# Designing a minibinder for a B box-type domain-containing protein

The target is a B box-type domain-containing protein from Gammaproteobacteria.

Target sequence: MLNAIYEENCSNCKGDLECHFCRETLCEKCMIQAEGKHCCRPCSASIRNDKALVAYFVEWHRTANLGAITLLKPPILVVSEFKKGSLFSVAEFENENIIGSITLRSDGQSDAEAMDIDSGKALFTEYRILVNEREIEEFLTSLYASV

Starting binder: MTKEELEELRREIMRDAYINYREIVEPLLIEALDSEDEEDEEEIYEFIREFKEEFFEFAEELHPELSEIINQ

In silico complex, binder last:
């Protein structure tokens, strides 16, 4: 299941670090370092603007072999009109039976969903915060394998 | 129209509903919410995620309604 791979949490975390913003207990595994601060994954989105991750998302789609999945159009870098200085990108995809999309923002926030065209039923709706290229690759690979 | 042609039309309607939601409705909602001088962009995205759930409720209800029309 997609959710189990990337929503890593330390139930009963025994770390000795604290989130700079919300003071939640962190360990080296769950800590995100951004802008010189230690933060939890959710808080990292409030301070991150990693344009290189969005560029990686675009390049990944340019070279990926998606098999029977078709991109409605090549995803591109988009300058956000309302979050100044940030970028995002959207990949819209379909096959014979499903249509969906993936959005990645430069703060790391990613939204993905797919709909069964026959029934209108959501196959999945996903939200997660991705913090590096490995997490993006694992997410995209898993997501496209599941459609 | 044949039953096969009507089923293909139904699939086109479902596909187009999703596309219109993503390419037209969602951007208009974001623009409208942003124009209210909102301080917290995160609240806008949370609303959009909640609205996505309402879209899927609508889409799932649309299928039986279209099927009823096709099979009348």
């Amino acid at each position: 299941m997609l959710n189990a791979i990337y929503e890593e949490n330390c139930s009963n975390c025994k770390g000795d670090l604290e989130c700079h913003f919300c003071r939640e207990t962190l360990c080296e595994k769950c800590m995100i370092q951004a802008e010189g601060k230690h933060c939890c994954r959710p808080c990292s989105a409030s301070i991150r603007n990693d344009k290189a991750l969005v560029a990686y998302f675009v390049e990944w789609h340019r070279t990926a072999n998606l098999g029977a999945i078709t991109l409605l159009k090549p995803p591109i870098l988009v300058v956000s009109e309302f979050k100044k200085g940030s970028l995002f990108s959207v990949a819209e995809f379909e096959n014979e039976n499903i249509i969906g999309s993936i959005t990645l923002r430069s703060d790391g926030q990613s939204d993905a969903e797919a709909m069964d065209i026959d029934s209108g039923k959501a196959l999945f709706t996903e939200y997660r915060i991705l913090v590096n290229e490995r997490e993006i690759e694992e997410f995209l690979t898993s997501l496209y394998a599941s459609v | 129209m044949t039953k096969e042609e009507l089923e293909e039309l139904r699939r086109e309607i479902m596909r187009d509903a999703y596309i219109n939601y993503r390419e037209i409705v969602e951007p208009l909602l974001i623009e409208a919410l942003d124009s209210e001088d909102e301080e917290d962009e995160e609240e806008i995205y949370e609303f959009i995620r909640e609205f996505k759930e309402e879209f899927f409720e609508f889409a799932e209800e649309l299928h039986p309604e279209l099927s009823e029309i096709i099979n009348q």

Every structure and binding outcome here is a computer prediction, not a measurement.

## Glu60Thr

The starting binder is our first template, the design a candidate has to beat. Its Glu60, in helix 2, rests against target Lys121. Is predicted binding preserved with Glu60Thr?

Result: Preserved and improved, so this candidate becomes the template. Threonine keeps the Lys121 contact, suggesting that no negative charge is needed here. Elsewhere, binder Tyr21 gains a hydrogen bond to target Glu113 and binder Glu23 loses its salt bridge to target Lys73, leaving the source of the gain unclear.

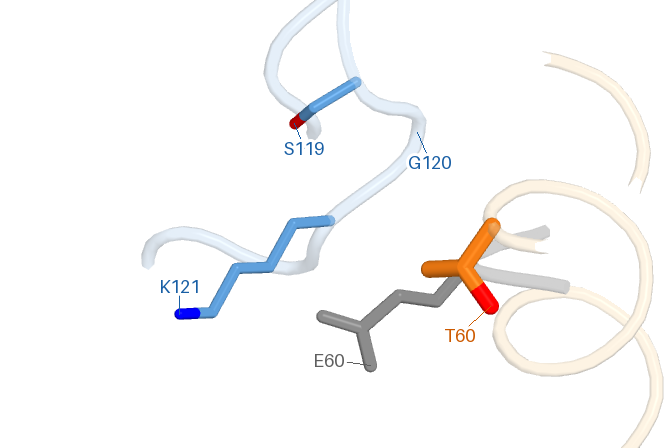
Glu60Thr beside target Ser119, Gly120 and Lys121, with the old side chain gray, the new one orange and target residues blue. The close-ups each come from a single predicted structure, whose polar contacts are dashed; some don't hold up in repeat predictions, and the text doesn't count them.

## Ala59Gln

Binder Ala59, in helix 2, sits against target Gly120. Could Ala59Gln boost affinity?

Result: No, predicted binding falls sharply. Glutamine finds no lasting contact, and the binder shifts position. A close approach to glycine probably leaves room only for a small side chain.

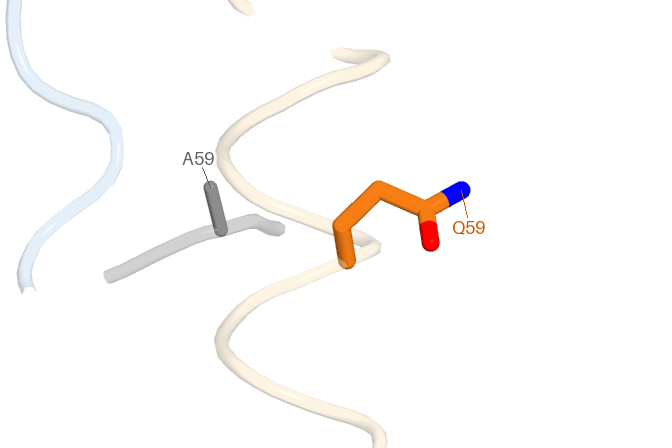
Ala59Gln, with the old binder overlaid on the new pose and no target residue near enough to draw.

## Met14Leu

Binder Met14, in helix 1, lies against target Ile117. Is Met14Leu likely to make the binder stickier?

Result: No, it is predicted to be much less sticky. Leucine only grazes target Met115, Ile117 and Gly120. Both side chains are hydrophobic, so methionine's longer, more flexible reach may be what matters.

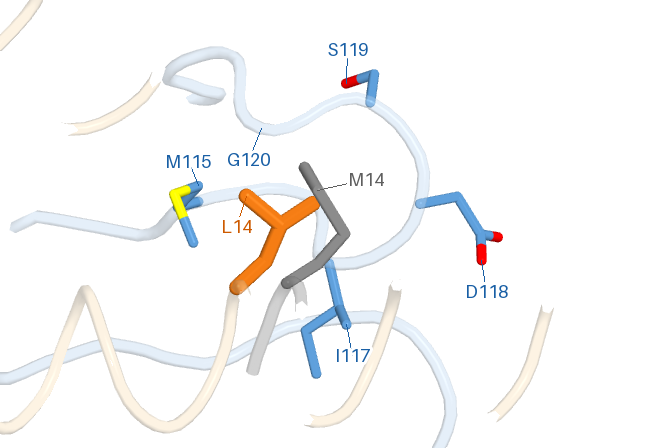
Met14Leu near target Met115, Ile117, Asp118 and Gly120.

## Arg15Tyr

Binder Arg15, in helix 1, forms a salt bridge with target Glu94. How should Arg15Tyr rank against the template?

Result: Far below it in predicted binding. Tyrosine settles against target Leu72 and Ile99, but this packing apparently cannot replace the charge pair.

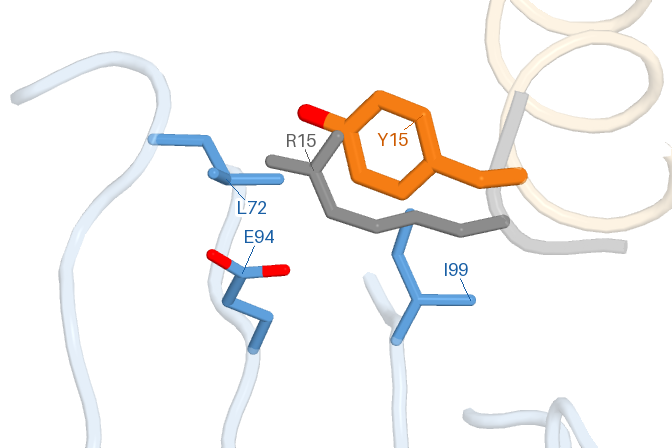
Arg15Tyr with target Leu72, Glu94 and Ile99.

## Phe55Leu

Binder Phe55, in helix 2, leans on target Met115. Should we expect Phe55Leu to leave binding intact, or change it?

Result: The prediction changes greatly for the worse, with no reliable placement of the binder. Aromatic rings pack well against methionine, and the smaller leucine may not fill the same space.

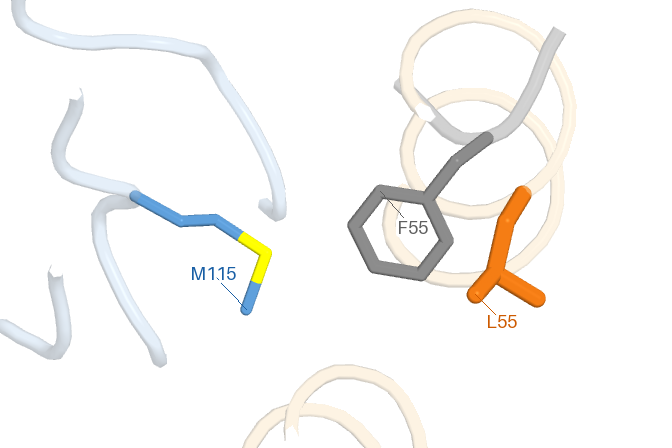
Phe55Leu, overlaid on the template's pose, beside target Met115.

## Arg15Pro

Return to binder Arg15 and its salt bridge with target Glu94. Is binding preserved with Arg15Pro?

Result: No, predicted binding is greatly reduced, and the binder's position becomes uncertain. Proline removes the charge, as tyrosine does, and may also distort helix 1.

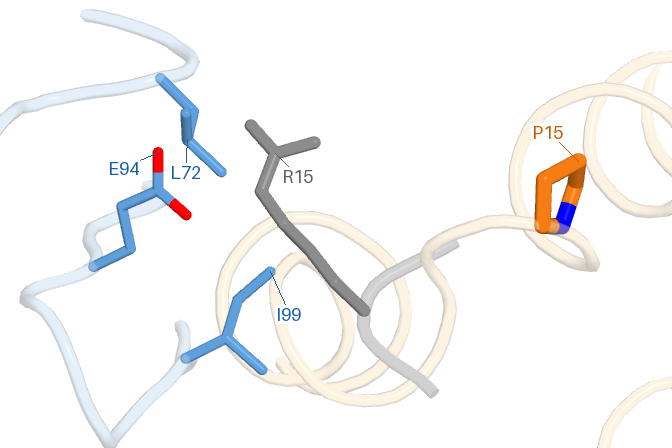
Arg15Pro, overlaid on the template's pose, near target Leu72, Glu94 and Ile99.

## Leu29Tyr

Binder Leu29, in helix 1, contacts the ring of target Phe88. Could Leu29Tyr strengthen binding?

Result: No, predicted binding stays about level, and the template keeps leucine. Tyrosine retains Phe88 and also reaches target Asp111. There seems to be room for a larger side chain, but little reward.

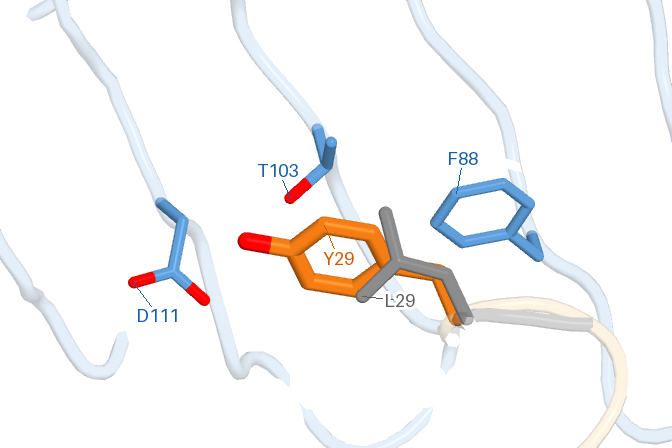
Leu29Tyr with target Phe88, Thr103 and Asp111.

## Arg22His

Binder Arg22, in helix 1, forms salt bridges with target Glu92 and Glu113 and a hydrogen bond with Ser101. Is Arg22His likely to make the binder stickier?

Result: No, it is predicted to be far less sticky, with no dependable binding arrangement. Histidine is shorter and mostly uncharged at neutral pH, so it probably cannot bridge these glutamates.

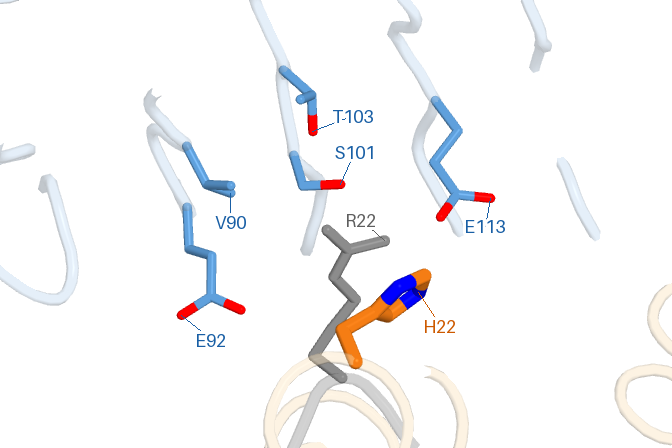
Arg22His among target Val90, Glu92, Ser101, Thr103 and Glu113.

## Phe55Ser

Consider again binder Phe55, resting on target Met115. Where should Phe55Ser rank against the template?

Result: Far below it in the prediction. Serine makes no consistent contact, the binder shifts, and binder Leu29 loses its hold on target Phe88. A small polar group probably leaves the methionine poorly covered.

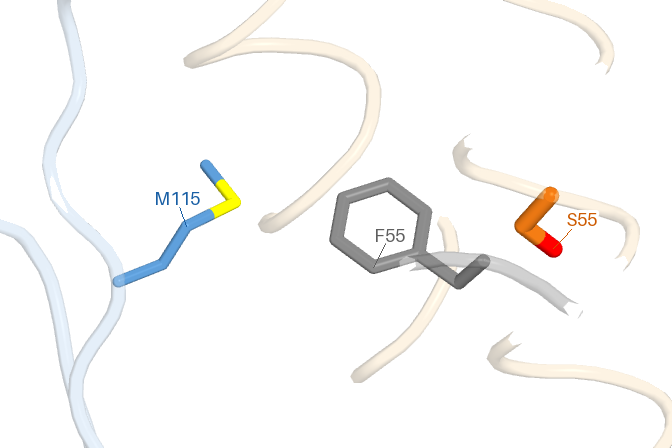
Phe55Ser beside target Met115.

## Arg15Leu

Binder Arg15 pairs with target Glu94, and leucine is a hydrophobic residue that suits helices. Should we expect Arg15Leu to leave binding intact?

Result: No, predicted binding is much worse, and no convincing complex emerges. Since leucine is unlikely to break the helix, the lost salt bridge is the simplest explanation shared with tyrosine and proline.

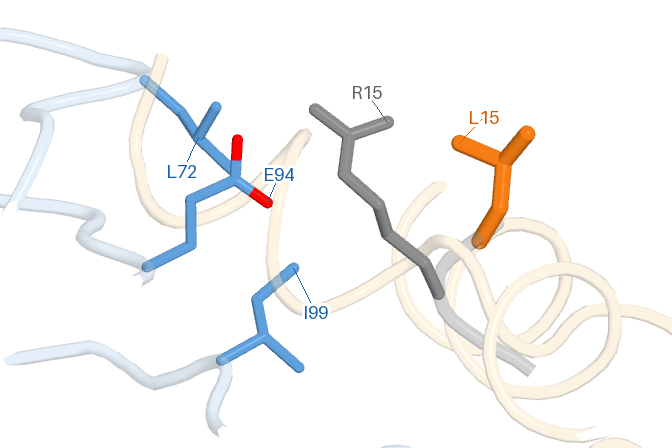
Arg15Leu, overlaid on the template's pose, near target Leu72, Glu94 and Ile99.

## Leu33Asn

Binder Leu33, in helix 1, nestles against target Ser80, Ser86, Leu87 and Phe88. Is predicted binding preserved with Leu33Asn?

Result: Preserved and improved, and this candidate becomes the template, carrying Thr60 and Asn33. Asparagine still touches Ser86, Leu87 and Phe88, and adds hydrogen bonds to Ser86 and the backbone of Leu87. Its amide probably suits this target loop by satisfying polar groups that leucine can only cover.

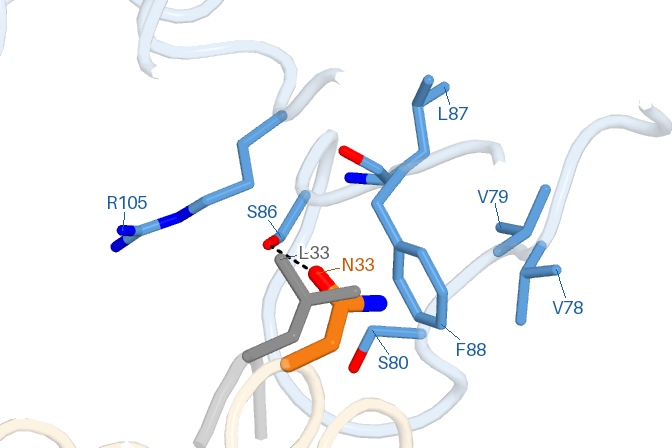
Leu33Asn among target Val78, Ser80, Ser86, Leu87 and Phe88.

## Glu38Asp

Binder Glu38, in helix 2, has no persistent contact with the target. Could Glu38Asp boost affinity?

Result: No, binding likely stays level, and the substitution is not kept. Aspartate makes no lasting contact either, so shortening this side chain while keeping its charge seems to matter little.

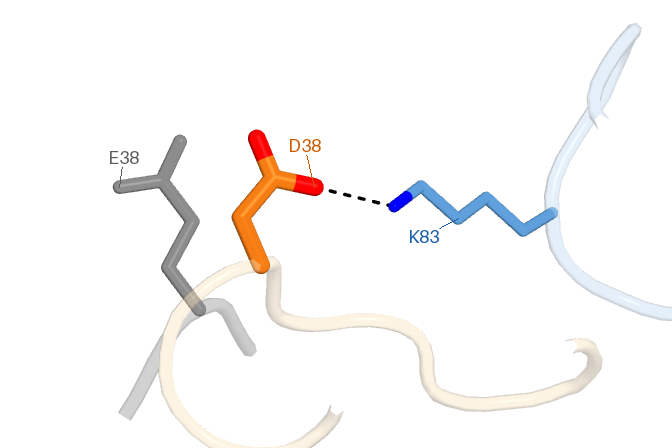
Glu38Asp with target Lys83.

## Tyr18Ile

Binder Tyr18, in helix 1, lies across target Ile99, Gly100, Glu113 and Met115. It hydrogen bonds to Glu113 and to the side chain and backbone of Ser101. Is Tyr18Ile likely to make the binder stickier?

Result: No, it is predicted to be much less sticky, and the binder cannot be placed reliably. Isoleucine lacks both the broad ring and the hydroxyl, and either loss could be responsible.

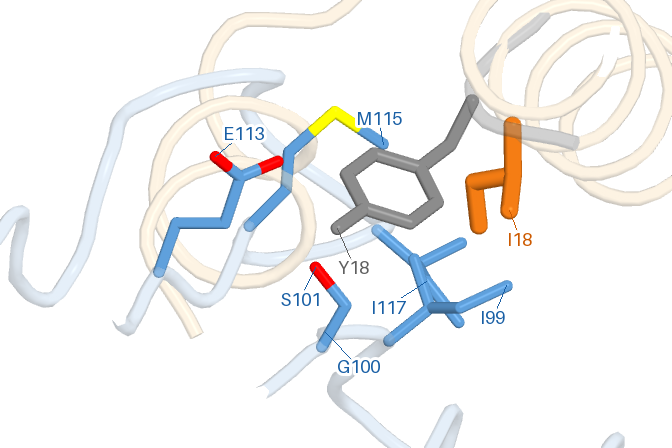
Tyr18Ile, overlaid on the template's pose, near target Ile99, Gly100, Ser101, Glu113 and Met115.

## Phe55Ala

In the current template, binder Phe55 still meets target Met115. How should Phe55Ala rank?

Result: Far below the template in predicted binding. Alanine makes no stable contact with the target. Together with leucine and serine, this suggests that the position needs a large ring, and that being nonpolar is not enough.

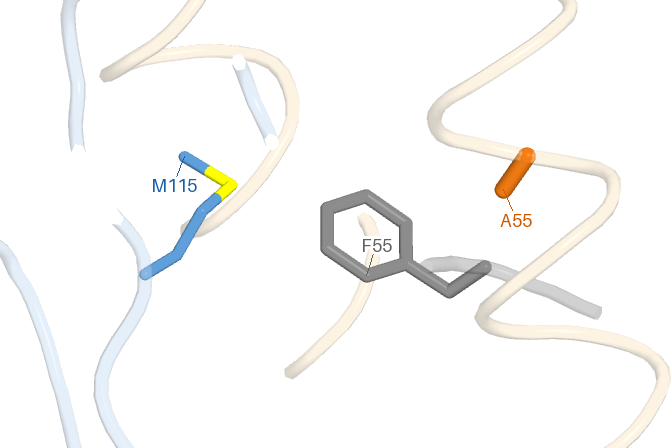
Phe55Ala beside target Met115.

## Asp34Asn

Binder Asp34, in helix 1, hydrogen bonds to target Ser80 and touches Phe82. Should we expect Asp34Asn to leave binding intact, or change it?

Result: Predicted binding is essentially intact, and the template stands. Asparagine keeps both contacts and adds a hydrogen bond to the backbone of target Glu81, while binder Asn33 loses its bond to target Leu87. The negative charge appears dispensable.

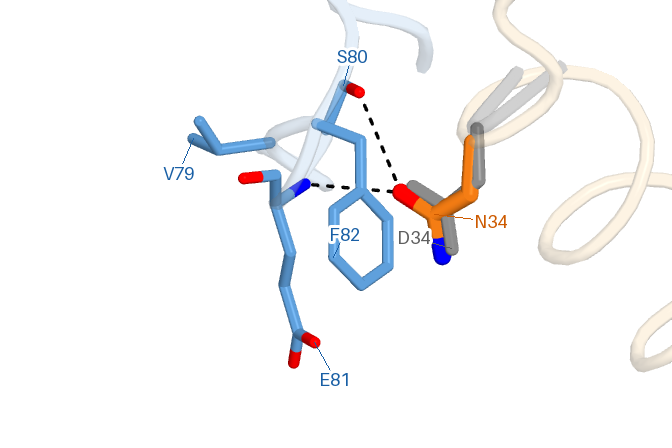
Asp34Asn beside target Val79, Ser80, Glu81 and Phe82.

## Lys52Arg

Binder Lys52, in helix 2, now only brushes target Asp111, Glu113 and Thr125. Is binding preserved with Lys52Arg?

Result: Yes, it is predicted to be essentially preserved, and lysine stays. Arginine forms salt bridges with Asp111 and Glu113 and rests on Thr125, yet gains nothing overall. The cost of stripping water from charged groups may offset the new pairs.

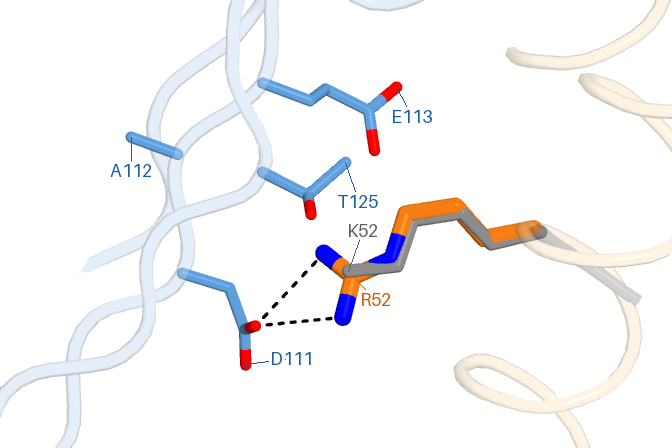
Lys52Arg near target Asp111, Ala112, Glu113 and Thr125.

## Glu41Lys

Binder Glu41, in helix 2, forms salt bridges with target Lys83 and Arg105. Could Glu41Lys raise affinity?

Result: No, predicted binding drops steeply. Lysine holds no steady contact, and even the distant binder Tyr18 loses its hydrogen bonds to target Ser101. Placing a positive charge beside positive partners probably unsettles the wider interface.

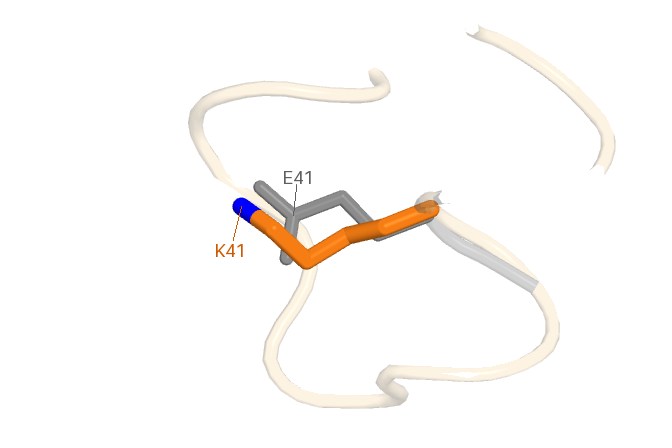
Glu41Lys, with the old binder overlaid on the new pose and no target residue near enough to draw.

## Leu29Gln

Binder Leu29 still rests on target Phe88. Is Leu29Gln likely to make the binder stickier?

Result: No, it is likely about unchanged, and the template stays. Glutamine also lies against Phe88. With leucine, tyrosine and glutamine all accepted, this contact seems undemanding about polarity.

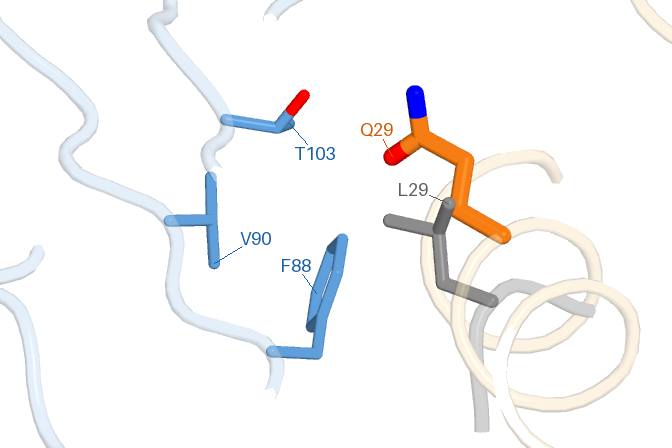
Leu29Gln with target Phe88, Val90 and Thr103.

## Glu26Tyr

Binder Glu26, in helix 1, forms a salt bridge with target Lys73. How should Glu26Tyr rank against the template?

Result: About level in predicted binding, so it is not adopted. Tyrosine gives up the salt bridge and packs against target Phe88 and Val90, apparently an even exchange.

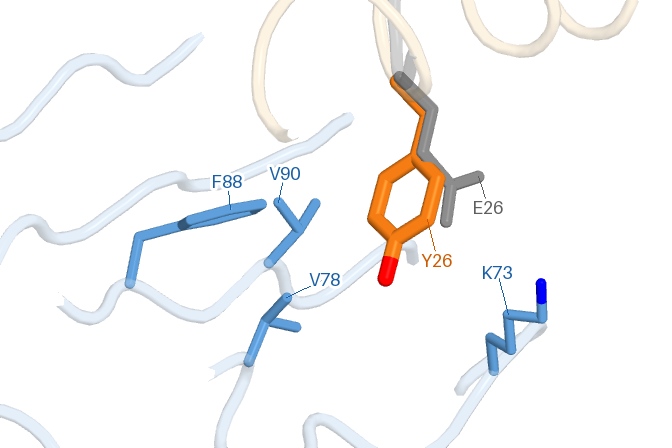
Glu26Tyr among target Lys73, Val78, Phe88 and Val90.

## The best design

The best design is Leu33Asn+Glu60Thr. It is predicted to bind far better than the starting binder, with a confidently modelled interface.

Final sequence: MTKEELEELRREIMRDAYINYREIVEPLLIEANDSEDEEDEEEIYEFIREFKEEFFEFATELHPELSEIINQ

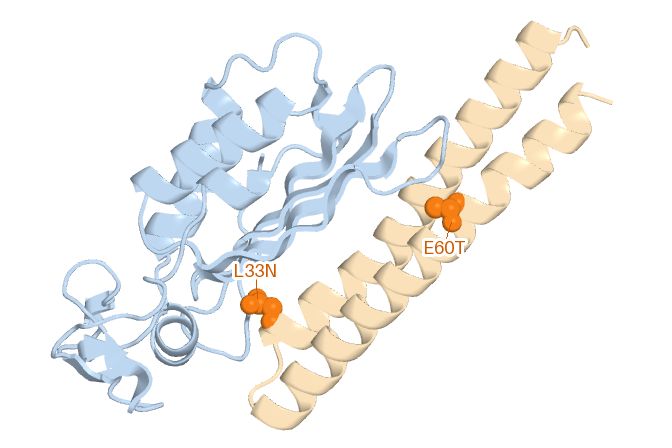
The final complex, with the target pale blue, the binder pale orange and the side chains that differ from the start as orange spheres.

## What this target wants from a binder

The predictions favor close packing on the target's strands and the loop that follows Met115. Binder Tyr18 supplies a ring and hydrogen bonds around target Ser101 and Glu113. Binder position 55 wants a large aromatic against target Met115, position 14 a long, flexible hydrophobic chain against target Ile117, and position 59 a small residue opposite target Gly120.

They also favor matched charges: binder Arg15 facing target Glu94, binder Arg22 facing target Glu92 and Glu113, and binder Glu41 facing target Lys83 and Arg105. Binder Arg10, Arg11 and His63 engage target Asp118 in the model, though their importance is untested.

The predicted gains come from asparagine at binder position 33, where an amide can hydrogen bond to the target loop at Ser86 and Leu87, and from threonine at position 60, for less evident reasons. Binder positions 26, 29, 34, 38 and 52 tolerate the substitutions tried, and extra contacts there bring no clear benefit.

The predictions argue against shrinking the aromatics at binder positions 18 and 55, swapping Met14 for leucine, enlarging Ala59, removing the positive charge at 15 or 22, or reversing the charge at 41.